# Fitting a minibinder to a helix and loop surface of a phosphoesterase

The site on this phosphoesterase, from a bacterium of the candidate phyla, mixes hydrophobic side chains with charged residues and exposed backbone. A binder has to cover the former while giving the latter suitable polar partners. Every structure and binding effect described here was predicted by computation, and none was measured.

Target sequence: METINSISKIGVISDTHSTHLPDKVKKIFSGVDLIIHAGDHTSQSIITDLEKIAPLVSVRGNMDGAELNLEEQTTLMINNKFKIAVCHGAGIHSTTPQRMYKKFISEIPDVIIFGHTHVPMNKLHAGILLFNPGSPTKGNGVNSVGIINVTNDSFHTEIVIL

Starting binder: SPSFEEQYREVVDATLGSDLFEEPLTDEQIEELRGALTEAYAEAGGDPEAAIEAAKRRVREYAESHPEFVNAEQIEAILQKRLGNVAAQ

A model of the two together, with the target as the first chain:
Amino acid sequence: METINSISKIGVISDTHSTHLPDKVKKIFSGVDLIIHAGDHTSQSIITDLEKIAPLVSVRGNMDGAELNLEEQTTLMINNKFKIAVCHGAGIHSTTPQRMYKKFISEIPDVIIFGHTHVPMNKLHAGILLFNPGSPTKGNGVNSVGIINVTNDSFHTEIVIL
Amino acid sequence: SPSFEEQYREVVDATLGSDLFEEPLTDEQIEELRGALTEAYAEAGGDPEAAIEAAKRRVREYAESHPEFVNAEQIEAILQKRLGNVAAQ
Repeated sequence: METINSISKIGVISDTHSTHLPDKVKKIFSGVDLIIHAGDHTSQSIITDLEKIAPLVSVRGNMDGAELNLEEQTTLMINNKFKIAVCHGAGIHSTTPQRMYKKFISEIPDVIIFGHTHVPMNKLHAGILLFNPGSPTKGNGVNSVGIINVTNDSFHTEIVIL
Repeated sequence: SPSFEEQYREVVDATLGSDLFEEPLTDEQIEELRGALTEAYAEAGGDPEAAIEAAKRRVREYAESHPEFVNAEQIEAILQKRLGNVAAQ
């Protein structure tokens, strides 16, 4: 599990499905300390564009090719206090939020970041934050990204509509 | 949006109903702990930090009177983290 310190603001993005990162995303993510991409980039240029803004943690989505060399999931410890689990969430049986909750419950995370559905979610369930930033380009009626603000004592998640 | 009381009960039920423990909780342990954690909420008088500390104390007290119960540290850690997140929201 990777530990990352000195984090106050995290950009969260998923399901870009594009070769171009929207300019609005570049503006919204200006000044973040870390970016998390929850899968379905689907081009290397999305990765390189995000890396120009801040350090990037990416996981593989169901539409990402093997050439991108991405991990299926990861868990991060932020500021030695907040645990964030990240997975894309592709699957065919139960709803994606329920699968993510069951998948990560034993790690006792503070936040589960996922994608796949292209539908934003920001829901606290049994003390675990289920967070899907939606898609900045291929939303289902709404294009969005996510922001996590981190303090010494807490975190605050928000969906930012483009 | 749900009240702190509703979220407290949701965390308690999810924790006690979980299959996370190497030594599974018995139905009797679940019932007794749910009762103790409900009383912990009531004694805290609506203060979230007091509710968290009361909940952890009740789990420790249960362990002291039930030597066969071995899950106290794990349950306290889960309650601290999840109720802390509820209280901060």

The binder had 89 residues, so all higher residue numbers below belong to the target. Initially, E10 in binder helix 1 hydrogen-bonded to target H125 and the A126 backbone, while loop residue L20 lay against I105 and S106. From helix 4, I78 and K81 covered I108, K81 paired with D110, R82 rested on G127 and I128, and N85 hydrogen-bonded to D110 and the G127 backbone.

Each variant was compared with the parent sequence, meaning the best design up to that point.

## I78F, K81V, R82K and Q89D

Modeled together, I78F, K81V, R82K and Q89D appeared to impair binding severely. No reliable pose emerged. Valine could not have kept K81's salt bridge to target D110, but the other substitutions also altered contacts with I108, G127, I128 and L124, so the cause remained unassigned.

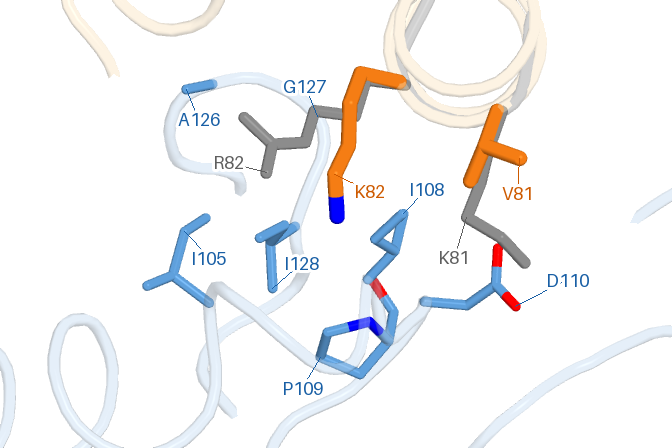
R82K and K81V, overlaid on the parent pose near target I108, D110 and I128, with old side chains gray, new ones orange and target residues blue. Dashes in these pictures mark polar contacts in a single prediction; only those that persist from model to model count as bonds in the text.

## N85R

The N85R variant was predicted to bind far worse. Asparagine had hydrogen-bonded to target D110 and the G127 backbone while touching F155. Arginine might seem a natural partner for D110, yet the model found no dependable pose, suggesting that this spot needed a short, precisely placed polar group.

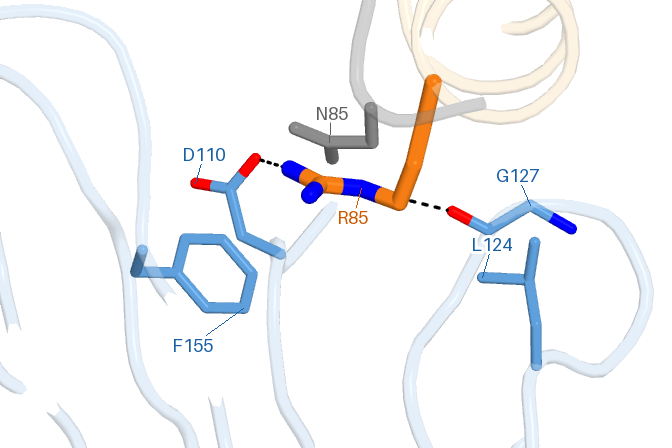
N85R beside target D110, G127 and F155.

## F21Y and R82H

Applied together, F21Y and R82H were predicted to be highly detrimental, leaving the binding mode uncertain. Loop residue F21 had made no lasting contact, whereas R82 had lain across target G127 and I128. The shorter histidine was the more obvious suspect, although the pair did not isolate it.

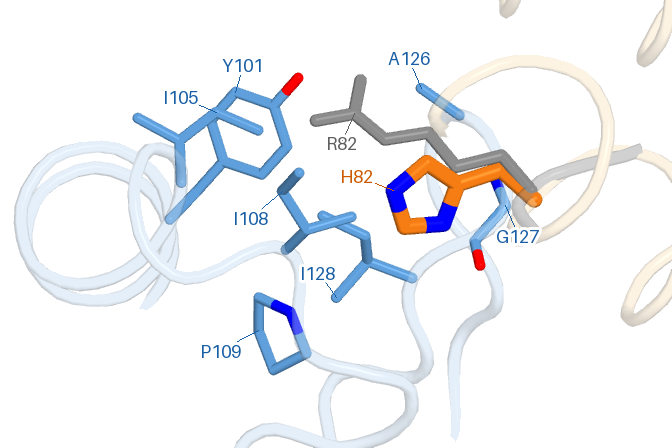
R82H, overlaid on the parent pose near target I105, G127 and I128.

## E10R, L20M, R82E and A88L

With E10R, L20M, R82E and A88L, predicted engagement faded sharply, and the binder could not be placed with confidence. Two charges were reversed at once, including that of E10, which had hydrogen-bonded to target H125. Arginine cannot accept hydrogen bonds as glutamate does, one plausible cost among several.

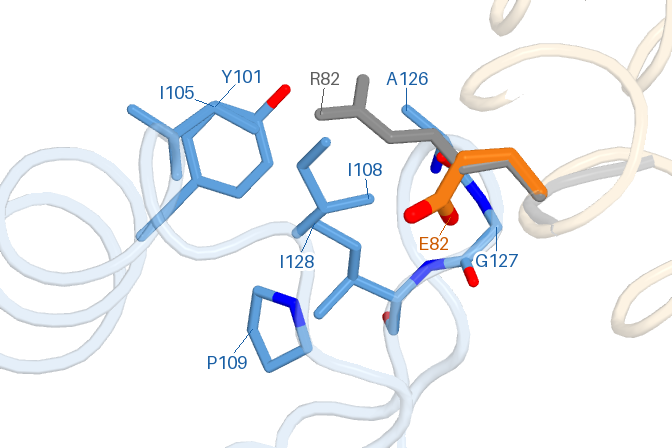
R82E, overlaid on the parent pose near target I108, G127 and I128.

## F21Y

Judged against the parent sequence, F21Y alone conferred essentially no change in predicted binding, and it was not retained. Neither ring held a steady target contact, though neighboring L20 lost its contact with target I105. The earlier loss with F21Y and R82H therefore probably involved the histidine, alone or in combination.

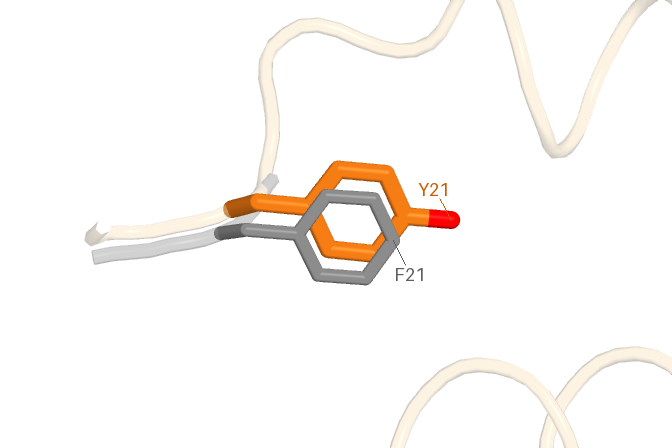
F21Y, with no target residue close enough to be drawn.

## Q7D, E10D, L20A and N85E

In the model, Q7D, E10D, L20A and N85E appeared to weaken binding greatly. No credible pose remained to inspect. E10D shortened the reach toward target H125, L20A removed bulk from I105 and S106, and N85E replaced a hydrogen-bond partner of D110 with a like charge. Any of these could have contributed.

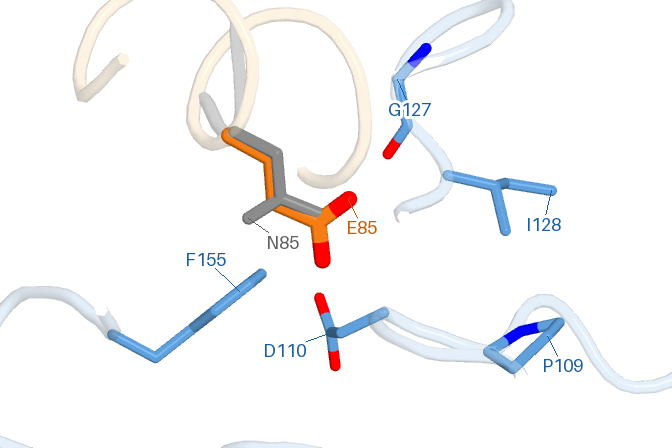
N85E, overlaid on the parent pose near target D110, G127 and F155.

## G17E and R82H

The variant carrying G17E and R82H was predicted to bind worse. In a shifted pose, E17 in helix 1 formed a new salt bridge with target K102, and H82 lay against I105, I108 and I128, hydrogen-bonding to the I105 backbone. However, L20 left I105 and S106, and E10 lost its bond to the A126 backbone. The new contacts apparently did not repay the rearrangement.

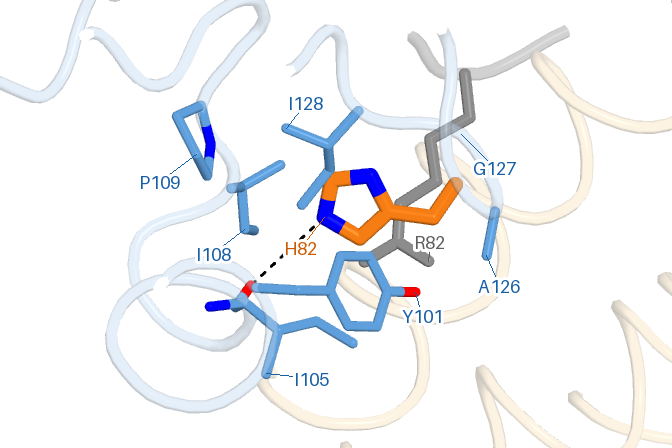
R82H among target I105, I108 and I128.

## L20G and R82H

Applied together, L20G and R82H were predicted to be beneficial, and this variant became the parent sequence. The pose shifted, with G20 only grazing target S106 and H82 settling against I105, I108 and I128. Binder A14 gained Y101 and I105, and I78 also reached I105, while E10's backbone hydrogen bond and V11's contact at A126 were lost.

Histidine had fared poorly in both variants that kept L20. Removing the leucine may have let the helices close around I105, but L20G was never tried alone.

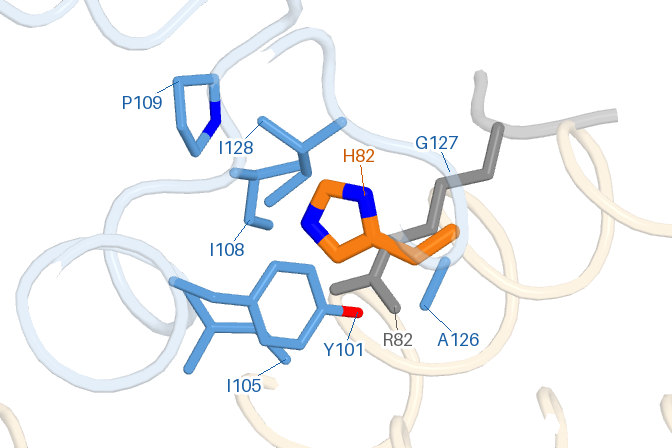
R82H, here accompanied by L20G, beside target I105, I108 and I128.

## I78W

The I78W variant's predicted engagement fell steeply. Isoleucine had fitted against target I105, S106 and I108, and tryptophan kept only the two isoleucines. Despite gains elsewhere, A14 and H82 both lost I105, and E10 lost its hydrogen bond to H125. The large indole probably propped the interface out of its close fit.

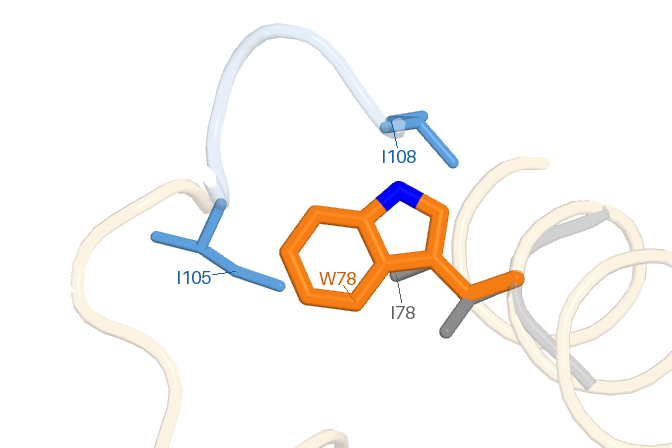
I78W near target I105 and I108, with the parent binder overlaid on the new pose.

## G17E, F21Y, E23R and N71H

Relative to the parent sequence, G17E, F21Y, E23R and N71H conferred improved predicted binding, and all four were carried forward. Where glycine had scarcely reached target K102, E17 lay along it and formed a salt bridge. Y21 now met S106, and binder S18 gained a hydrogen bond to the K102 backbone. R23 and H71 made no persistent contact. Better pairing around K102 was a plausible explanation, though no substitution could be credited individually.

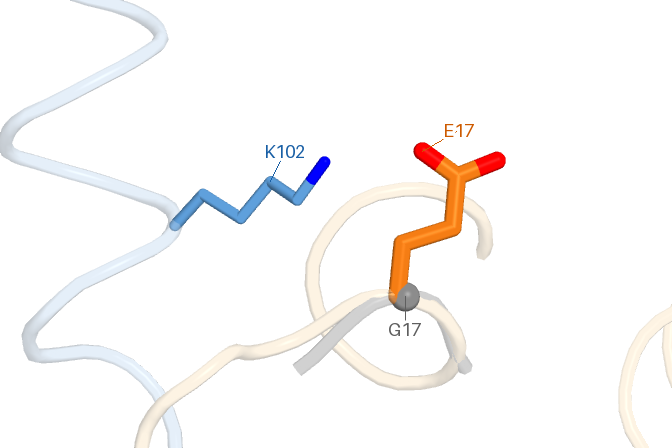
G17E beside target K102.

## L79F

Modeled alone, L79F appeared to enhance binding, and it entered the parent sequence. Neither side chain at this helix 4 position touched the target consistently, so the contacts did not explain the gain. Phenylalanine may have improved the binder's internal packing.

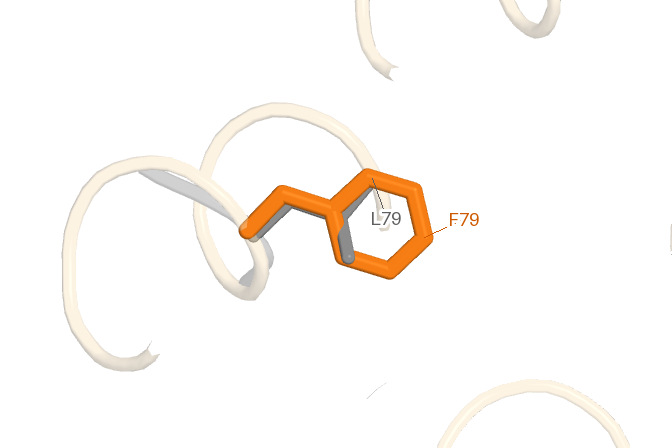
L79F, with no target residue within drawing range.

## A14I and S18F

The variant with A14I and S18F was predicted to bind much worse. F18 spread over target Y101, K102 and I105, replacing serine's hydrogen bond to the K102 backbone, while I14 kept Y101 but lost I105. The pose moved, breaking the E17 salt bridge and Y21's contact with S106. The added bulk seemed to displace a well-matched polar arrangement.

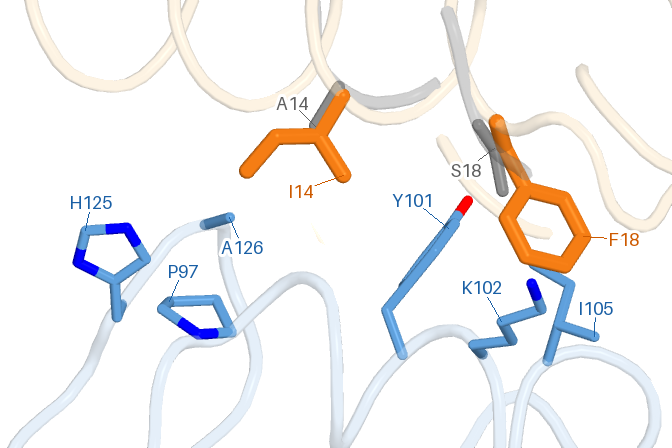
A14I and S18F near target Y101, K102 and I105, with the parent binder overlaid on the new pose.

## Q74F, A77L, N85D and V86M

Introduced together, Q74F, A77L, N85D and V86M were predicted to be strongly detrimental, and yielded no trustworthy pose. Q74 and N85 had hydrogen-bonded to the target backbone at S106 and G127, and neither replacement had a side-chain donor. The other two substitutions added bulk near I108 and A126, so lost bonds and crowding could not be separated.

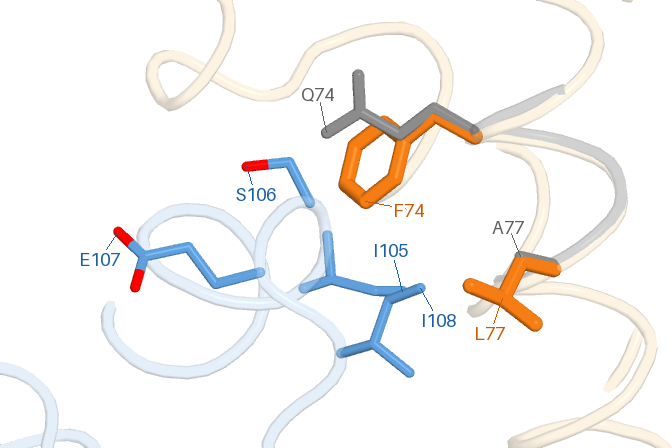
Q74F and A77L, overlaid on the parent pose near target S106 and I108.

## E17A and K81P

With E17A and K81P, computed engagement dropped drastically, and no pose was well defined. The pair removed the binder's salt bridges to both target K102 and D110. Proline may also have distorted helix 4, so the result was not a clean test of charge pairing.

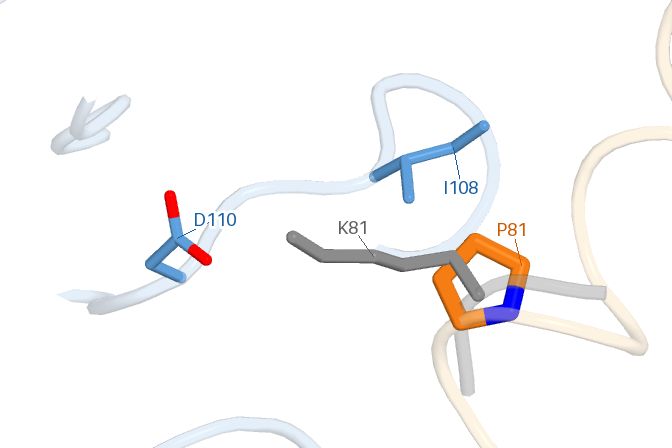
K81P near target I108 and D110.

## I78T

Compared with the parent sequence, I78T conferred diminished predicted binding. Threonine kept target I105 but no longer reached S106 or I108. It is branched like isoleucine, but smaller and polar, and probably left the hydrophobic patch underfilled. Together with I78W, this suggested a narrow size preference.

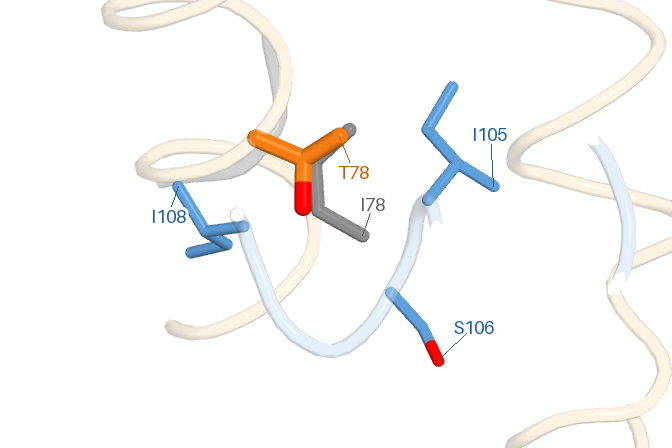
I78T beside target I105, S106 and I108.

## Q7E, T15I, K81Q and N85D

As modeled, Q7E, T15I, K81Q and N85D appeared to impair binding heavily, with no convincing placement of the binder. Q7 and T15 had been marginal contacts. K81Q removed the countercharge to target D110, and N85D put an acid nearby, so repulsion was a reasonable but unproven explanation.

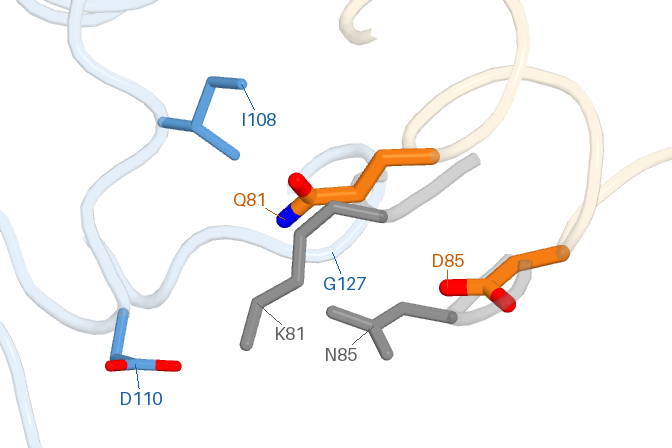
K81Q and N85D near target I108, D110 and G127.

## E10F and V86D

The variant combining E10F and V86D was predicted to bind far worse. F10 extended its contacts to target Q98 and Y101 but could not make glutamate's hydrogen bond to H125. D86 gave up valine's contact with A126, and N85 lost its bond to the G127 backbone. The broader aromatic contact seemingly could not offset these losses.

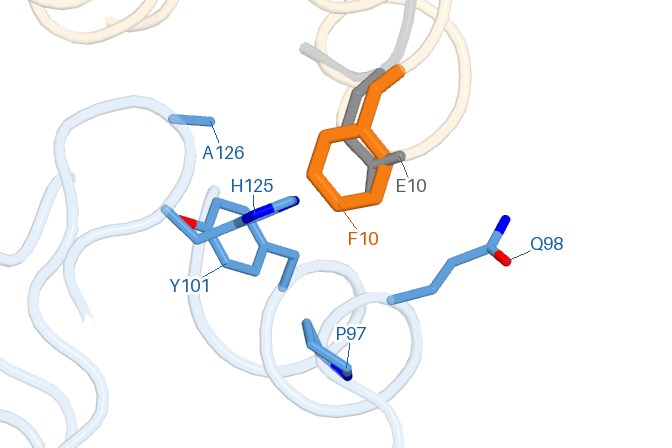
E10F among target Q98, Y101, H125 and A126.

## V86F

On its own, V86F was predicted to be very detrimental. Valine had rested on target A126, whereas phenylalanine found no stable contact. Neighboring N85 also came away from G127, losing its hydrogen bond. The ring was probably too large to sit against this loop.

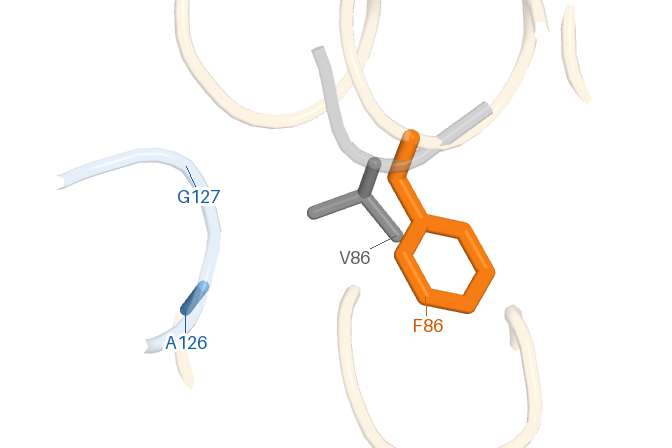
V86F near target A126 and G127.

## What the predictions favor at this site

The best design carried G17E, L20G, F21Y, E23R, N71H, L79F and R82H. It was predicted to bind far better than the starting binder, with a confidently modeled interface.

Final binder: SPSFEEQYREVVDATLESDGYERPLTDEQIEELRGALTEAYAEAGGDPEAAIEAAKRRVREYAESHPEFVHAEQIEAIFQKHLGNVAAQ

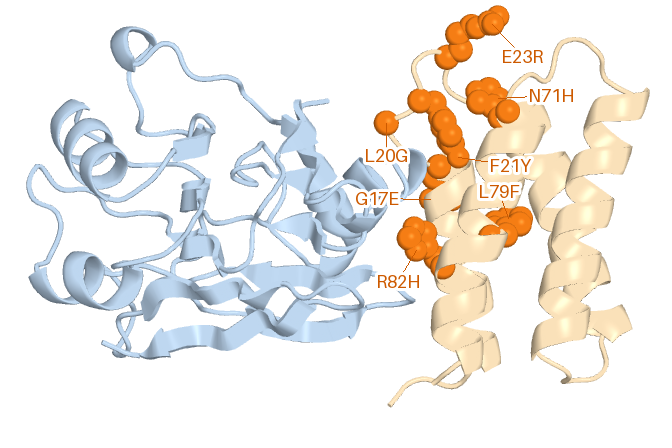
The final complex, with the target pale blue, the binder pale orange and the substituted side chains as orange spheres.

The predictions favored closely fitted side chains over target Y101, I105 and I108: a small residue at binder position 14, isoleucine at 78 and histidine at 82, which succeeded only alongside glycine at 20. Compact V86 suited target A126. Phenylalanine at 79 helped without a steady target contact.

Around this center, the favored design matched each polar group. Binder E17 and K81 paired with target K102 and D110, E10 hydrogen-bonded to H125, and S18, Q74 and N85 bonded to the backbone at K102, S106 and G127. Most of these assignments rested on modeled contacts and combined substitutions, so their individual weights remained uncertain.

The clearest things to avoid were a much larger or a smaller, polar residue at 78, arginine at 85 and a bulky ring at 86. More tentatively, the predictions disfavored adding acids near target D110 and trading the binder's hydrogen bonds for extra hydrophobic bulk.